The target is a DUF306 domain-containing protein from Pseudomonadota, possibly a single domain of it.

Target sequence: MTRIFILMFVVGLLSACHRPSSADQSKMQELQVISSGEQTLAKFSWQLIEATNANSERIDSLFLASKPDQSITLKFADKMLYIGNLFCNINSIGIHFKGNRLYAEQPIVATMMGCPDDINLRESTMIDILVNSPTLYLQSRKGQVQLLIETQKKEKLIFKGVQVNK

Starting minibinder sequence: MTLEAARVFFRSLGSMFPGARLVSAEELPDNRAYAIVRDRDGRLFSVFAVLEDNIIRYRKREL

Folding the sequences together gives this model.
């Protein structure tokens, strides 16, 4: 049985026997595998700040012109992902990880509200990203912790980490 | 509704109703389900659910 895949560990580690330059090591550390960072995910509320498709074009549906200060948020707790500021029918999904790939539990549970077309599109766009097993990375930029979510279609979402007060 | 879908639905009831307990459940035709749940305050709710396109949509009503 092969499940606790050594693969998750082995891949990056033995590259460490190779002595890359400091810059190369810095990049590797900035793009760390999420599987060991699950506790870090829970320490922050993640606010969407950037989203681009495979052509580096902005995914406008994820941003509401009428509510520019109410970015989509993500919060990780236990086996749940809470999704804030969708304003429609889905506010949480069950999740698990295999390595740094996120898997959404299906079927998803939703309410039955009528929502404006732009709100519906925003929700369906975000949910489609999450249910298609995206890869998660942590990075640091000017002292800010950021979550990068990359889909298999090369869509890239960047969230800034806001420390959860407790 | 399939066994997997029903299991996810009932597990999600705990998230939607913290401390809730399933009182009864009934499968209905056309991928529908009906349940009675009791929340931690003792209030009873009817829950009607439909499975469409891998999404369970639900409506609740206090009894």

All structures here were modeled, and every statement about binding is a prediction drawn from those models, not a measurement.

The first candidate was V8I+A35L. In the binder's first helix, V8 lay against target Q106 and P107, while A35, in its second strand, made no lasting contact. Predicted binding was essentially unchanged, and the starting design remained the reference, the best design so far. Neither new side chain settled on the target. Binder F9 picked up target V109, but binder I56 let go of it and binder R59 left target M112, so gains and losses may have cancelled.

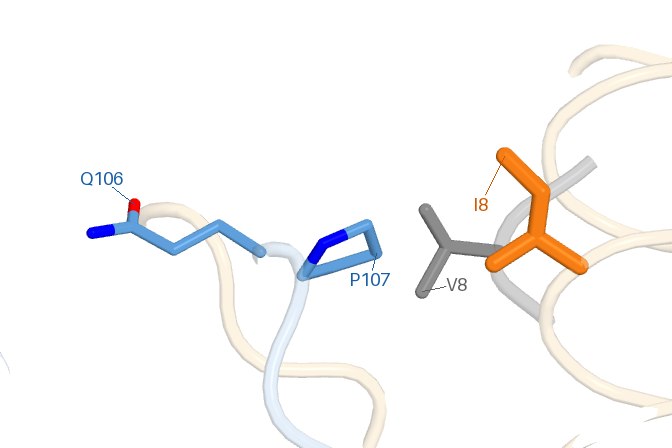
V8I beside target Q106 and P107, with the old side chain in gray, the new one in orange and target residues in blue. Only one of the repeated predictions is pictured each time, with dashes for its possible hydrogen bonds; only those that persist from model to model count as bonds in the text.

L51K+I56P changed two binder residues that rested on target P107. L51 sat in the third strand. I56, in the fourth, also touched target V109 and formed backbone hydrogen bonds with target I108 and A110. The candidate was expected to be a weaker binder and could not be placed reliably. Proline lacks the amide hydrogen needed for that strand pairing, and lysine brought charge to a nonpolar contact, so either could have been responsible.

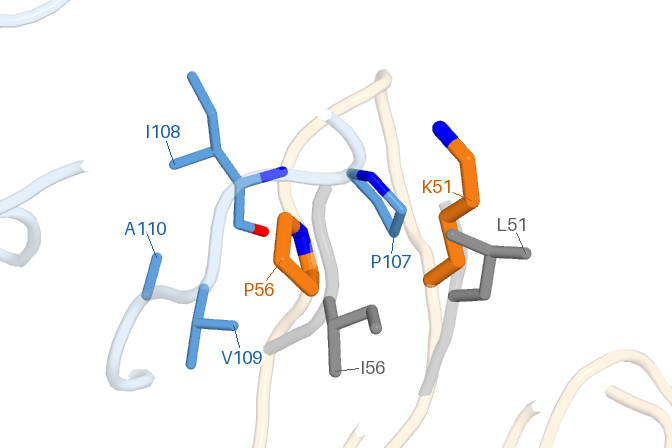
L51K+I56P laid onto the reference pose, with target P107, I108, V109 and A110.

Next came N54K+I55L+R57P. Binder N54, in the loop before the fourth strand, hydrogen-bonded to target Q106 and to the backbone of I108. Binder I55 grazed target P107, I108 and A110, and binder R57 leaned on target M112. The edits were predicted to diminish binding and left the docking uncertain. Proline may have distorted the pairing strand, though losing the asparagine side chain could also have mattered.

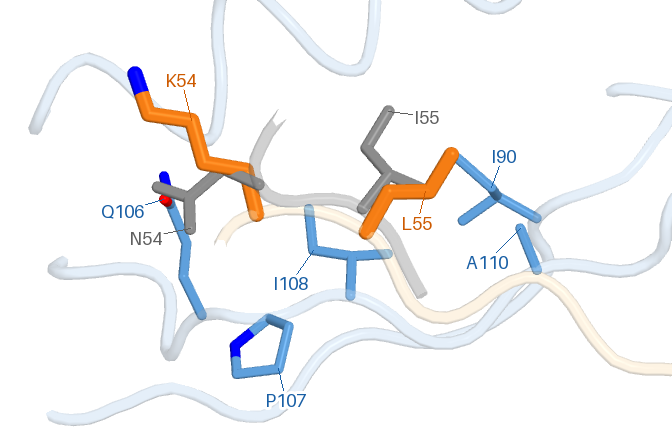
N54K and I55L with target I90, Q106, P107, I108 and A110.

A5F+I56E altered helix residue A5, which touched target P107, along with I56, which covered target P107 and V109. A weaker binder was expected, and no convincing complex emerged. Glutamate is a poor partner for two nonpolar side chains, and phenylalanine may have been too large for the space alanine had filled.

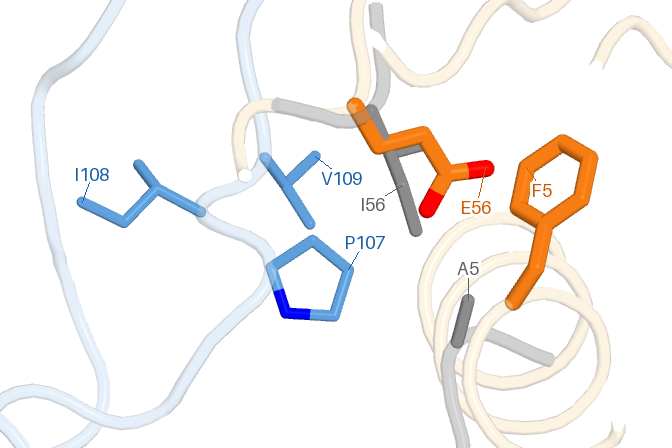
A5F+I56E near target P107, I108 and V109.

In A5I+R57Q+Y58F, the first two edits replaced contacts with target P107 and M112, respectively. Binder Y58 had stretched across target V109, A110 and T111, pairing its backbone with A110. This combination was predicted to diminish binding, with no dependable binding mode. Crowding at position 5, the shorter side chain at 57 and the missing tyrosine hydroxyl were all plausible causes.

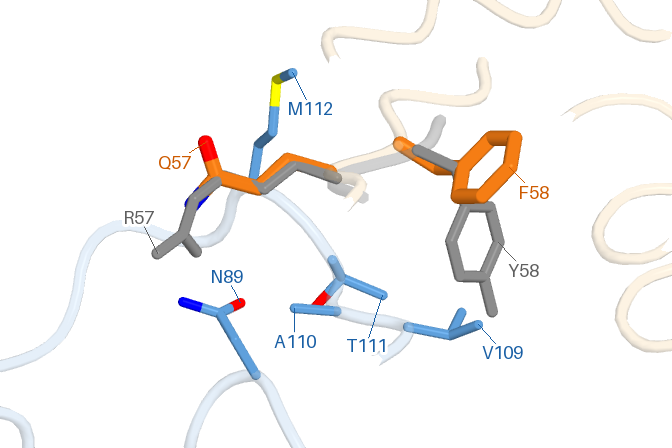
R57Q and Y58F with target N89, V109, A110, T111 and M112.

V8I+F17M+F45Y revisited binder V8, next to target Q106 and P107, and changed a loop residue and a third-strand residue that had no regular target contact. The candidate was expected to be a stronger binder and became the reference. I8 only brushed target E105, Q106, P107 and V109, while M17 and Y45 stayed out of the interface. Binder F9 gained a contact with target V109 as binder M16 lost one. Since V8I had brought no gain alongside A35L, the two phenylalanine replacements may have helped by adjusting the binder's own packing.

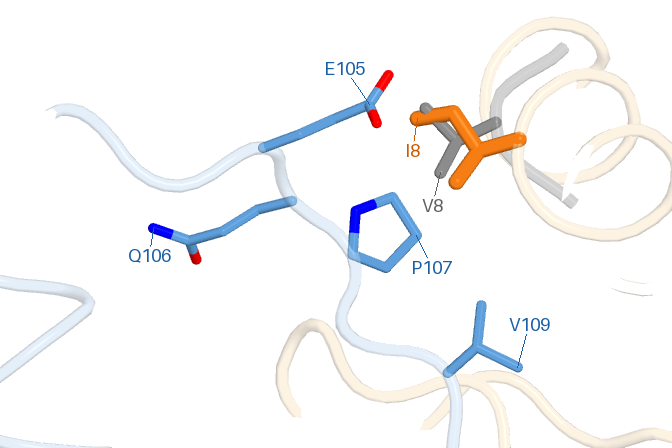
V8I with target E105, Q106, P107 and V109.

R11Y+S12A+Y58F followed. In this reference, helix residue R11 formed a salt bridge with target E105, and its neighbor S12 touched target V109. Binder Y58 lay along target V109 to T111, with backbone bonds to A110 and M112. The edits were predicted to diminish binding, and the model found no clear placement. The candidate had given up a charge pair and two hydroxyls at once. Y58F had now appeared in two setbacks, though never alone.

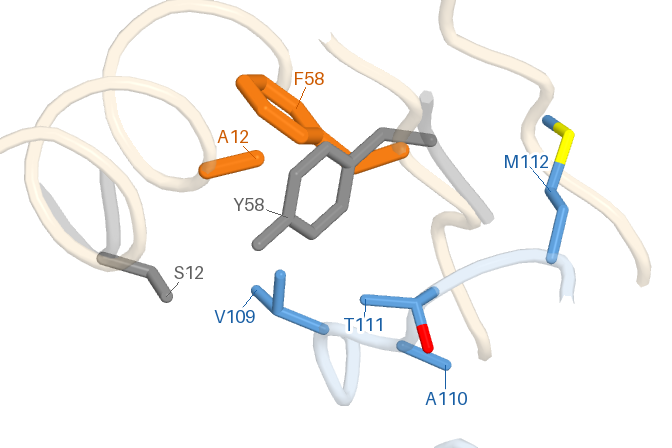
S12A and Y58F with target V109, A110, T111 and M112.

I8Y+R11L replaced the isoleucine that skimmed target E105 to P107 and V109, and the arginine paired with target E105. This too was expected to be a weaker binder, its position on the target unresolved. Tyrosine may have been too bulky for the helix face, but its effect could not be separated from that of R11L.

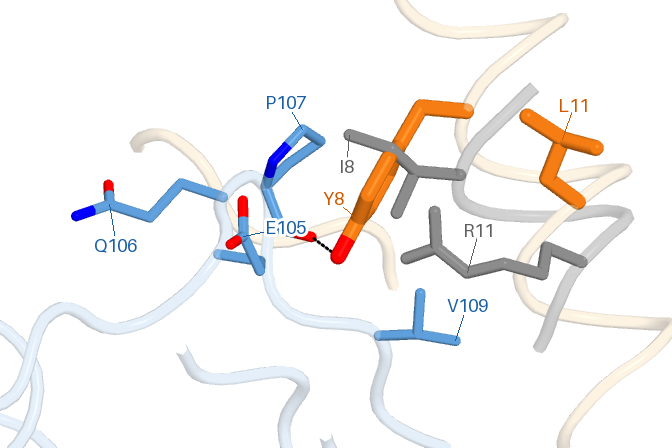
I8Y+R11L near target E105, Q106, P107 and V109.

I56T+Y58Q changed both binder residues whose backbones paired with target I108, A110 and M112, and whose side chains covered target P107 and V109 to T111. It was predicted to diminish binding sharply, and no credible complex formed. Threonine and glutamine can still make backbone hydrogen bonds, so the likelier problem was the loss of nonpolar surface over the paired strands.

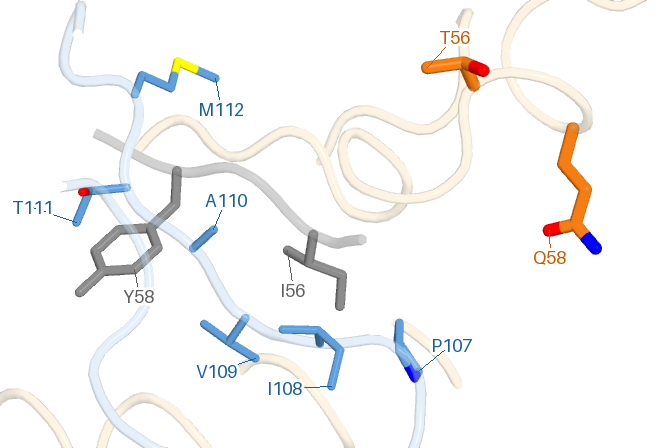
I56T+Y58Q laid onto the reference pose, with target P107 through M112.

I8S+F48H+R59K combined an edit at I8, lightly touching the target around P107, with edits at strand residues F48 and R59, both against target M112. The candidate was expected to be a weaker binder and lacked a trustworthy pose. Serine and histidine made two hydrophobic positions more polar, which may have weakened the interface or the binder's core.

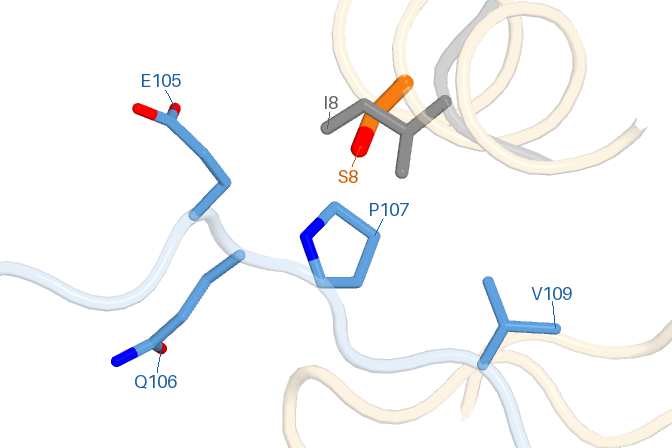
I8S with target E105, Q106, P107 and V109.

L3E+A33M changed a residue near the start of the helix and another in the second strand, neither in sustained contact with the target. The pair was predicted to boost binding and was carried forward. The new residues stayed off the target too, so contacts did not explain the gain. Glutamate generally suits a helix's N-terminal end, and may have steadied the fold.

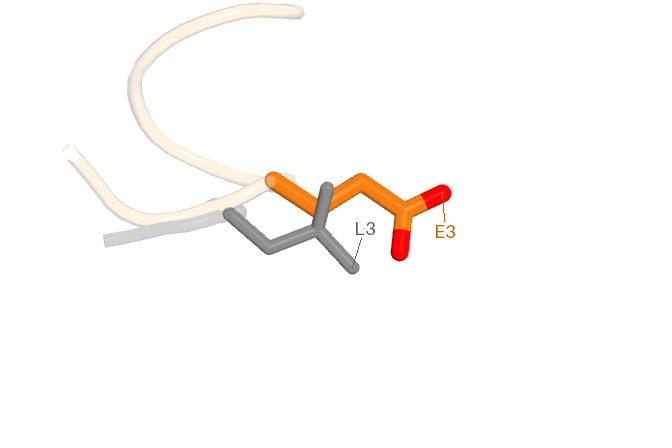
L3E, with no target residue close enough to be drawn.

I56M+Y58M returned to the binder's pairing strand, where I56 met target P107 and Y58 spanned target V109 to T111. A much weaker binder was expected, and it could not be docked with any certainty. Methionine is nonpolar, so hydrophobicity alone was apparently not enough. Together with I56T+Y58Q, this suggested that the shape of the branched isoleucine, the aromatic tyrosine or both mattered.

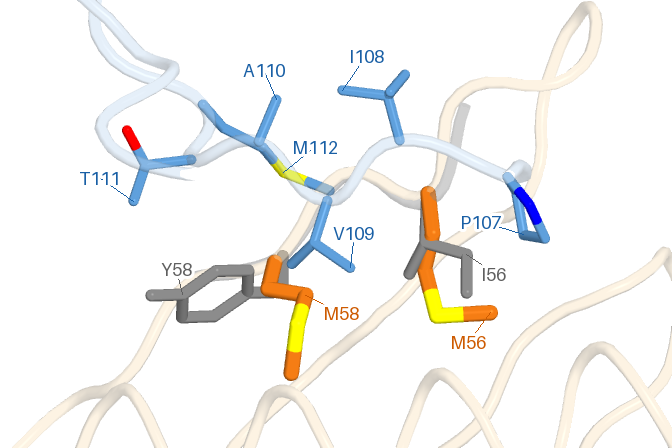
I56M+Y58M laid onto the reference pose, with target P107 through M112.

A6K+F9L edited the helix at A6, which was clear of the target, and F9, which pressed against target V109. It was predicted to boost binding and became the reference. K6 made no lasting contact, and L9 only just reached V109. Binder S15 gained a hydrogen bond to target Y82, while binder E4 came near the like-charged target E105. A small shift of the helix might account for both, with the new bond perhaps outweighing the repulsion.

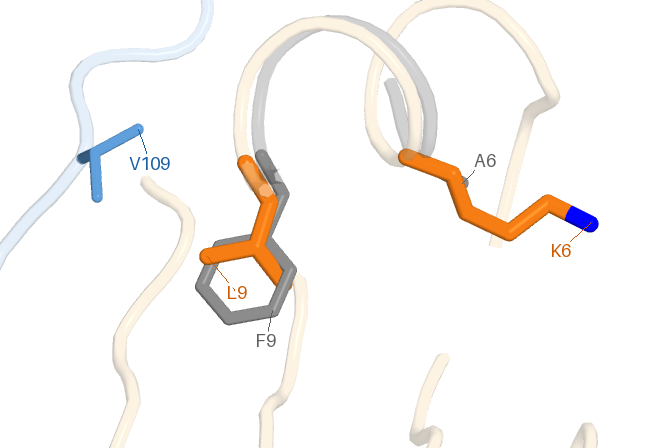
A6K+F9L with target V109.

A5V+S15W enlarged two helix residues: A5, by now only glancing off target P107, and S15, the partner of target Y82. The result was expected to be a weaker binder and was set aside. Yet V5 sat firmly on P107, W15 spread over target D78, M80 and Y82, and binder E4 no longer lay close to target E105. The added surface may not have repaid the lost hydrogen bond or the cost of covering an aspartate.

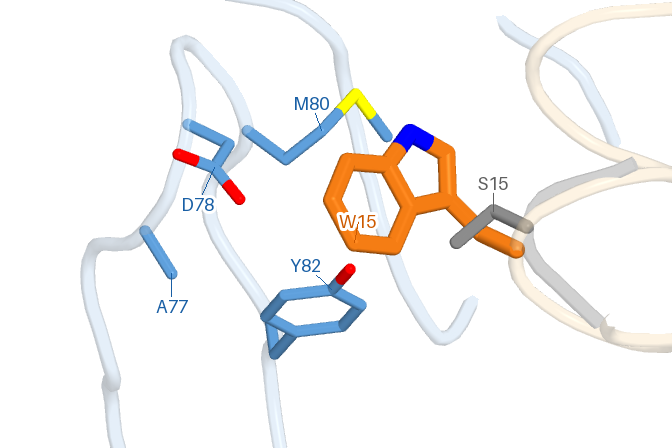
S15W with target A77, D78, M80 and Y82.

L9F+M16N+A35L restored phenylalanine where binder L9 grazed target V109, replaced helix residue M16, which brushed target N91, and again changed the noncontacting A35. These edits were predicted to boost binding and were kept. F9 touched V109 only lightly, and N16 and L35 made no persistent contact. Binder I8 lost contacts with target E105 and P107, and binder S15 lost its bond to target Y82. The contacts therefore offered no explanation, although the gain showed that the S15 bond was dispensable and suggested that F9L had not been essential to the earlier improvement.

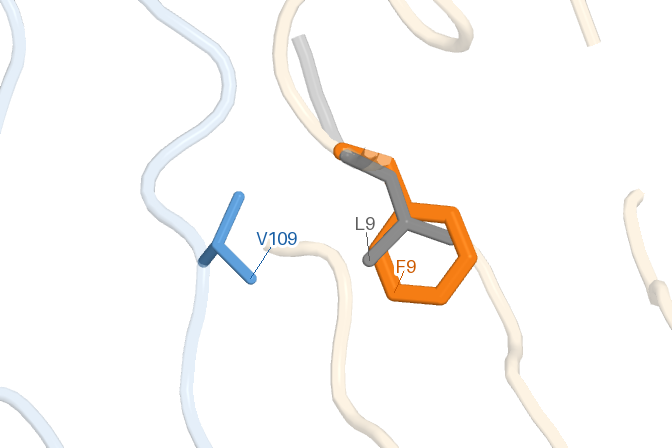
L9F beside target V109.

R11L was then made on its own. Binder R11 had been lying against target M80 while forming its salt bridge with target E105. The candidate was expected to be a stronger binder and became the reference. L11 kept the M80 contact, binder I8 settled onto target M80 and G94, and binder R7 hydrogen-bonded to the backbone of target D78. Leucine probably suited the methionine better and let the helix reseat, more than compensating for the salt bridge. This cast suspicion on I8Y in the earlier pairing, although the surrounding sequence had since changed.

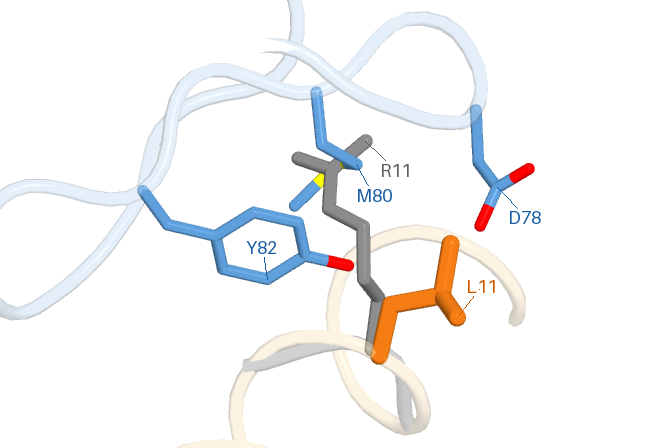
R11L with target D78, M80 and Y82, the previous binder laid onto the new pose.

That candidate was the best overall, carrying L3E+A6K+V8I+R11L+M16N+F17M+A33M+A35L+F45Y. It was expected to be a far stronger binder than the starting design, and its interface was modeled with confidence.

Final sequence: MTEEAKRIFFLSLGSNMPGARLVSAEELPDNRMYLIVRDRDGRLYSVFAVLEDNIIRYRKREL

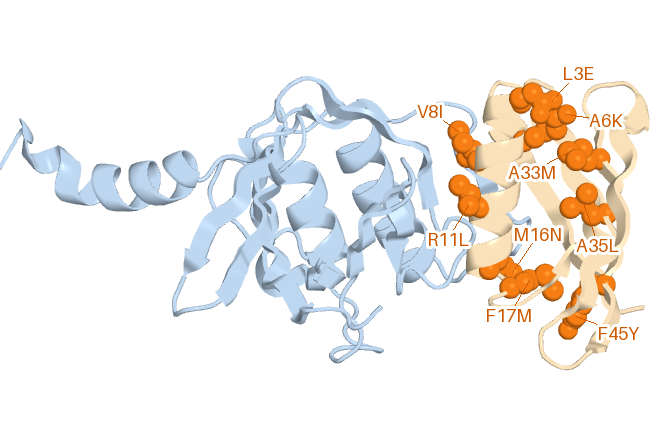
The final complex, with the target in pale blue, the binder in pale orange and side chains that differ from the start as orange spheres.

For this target, the predictions favored a binder strand paired with the backbone of target I108, A110 and M112. On the binder, that meant keeping N54 to hydrogen-bond with target Q106, nonpolar L51 and branched I56 over target P107, aromatic Y58 along target V109 to T111, and the long R57 against target M112. They also favored a helix alongside, with small A5 at target P107, aliphatic I8 and L11 at target M80, and F9 at target V109. Its polar contacts came from R7, reaching the backbone of target D78, and S12, hydrogen-bonding to target N91 and S92, while small S15 rested on target Y82.

The predictions disfavored candidates with proline in the pairing strand, replacements for binder I56 or Y58, larger residues at position 5, tyrosine or serine at 8, or tryptophan at 15, though each of these was tested only alongside other edits. They did not require the salt bridge to target E105, and several gains involved residues outside the interface, so the binder's own fold appeared to deserve attention too.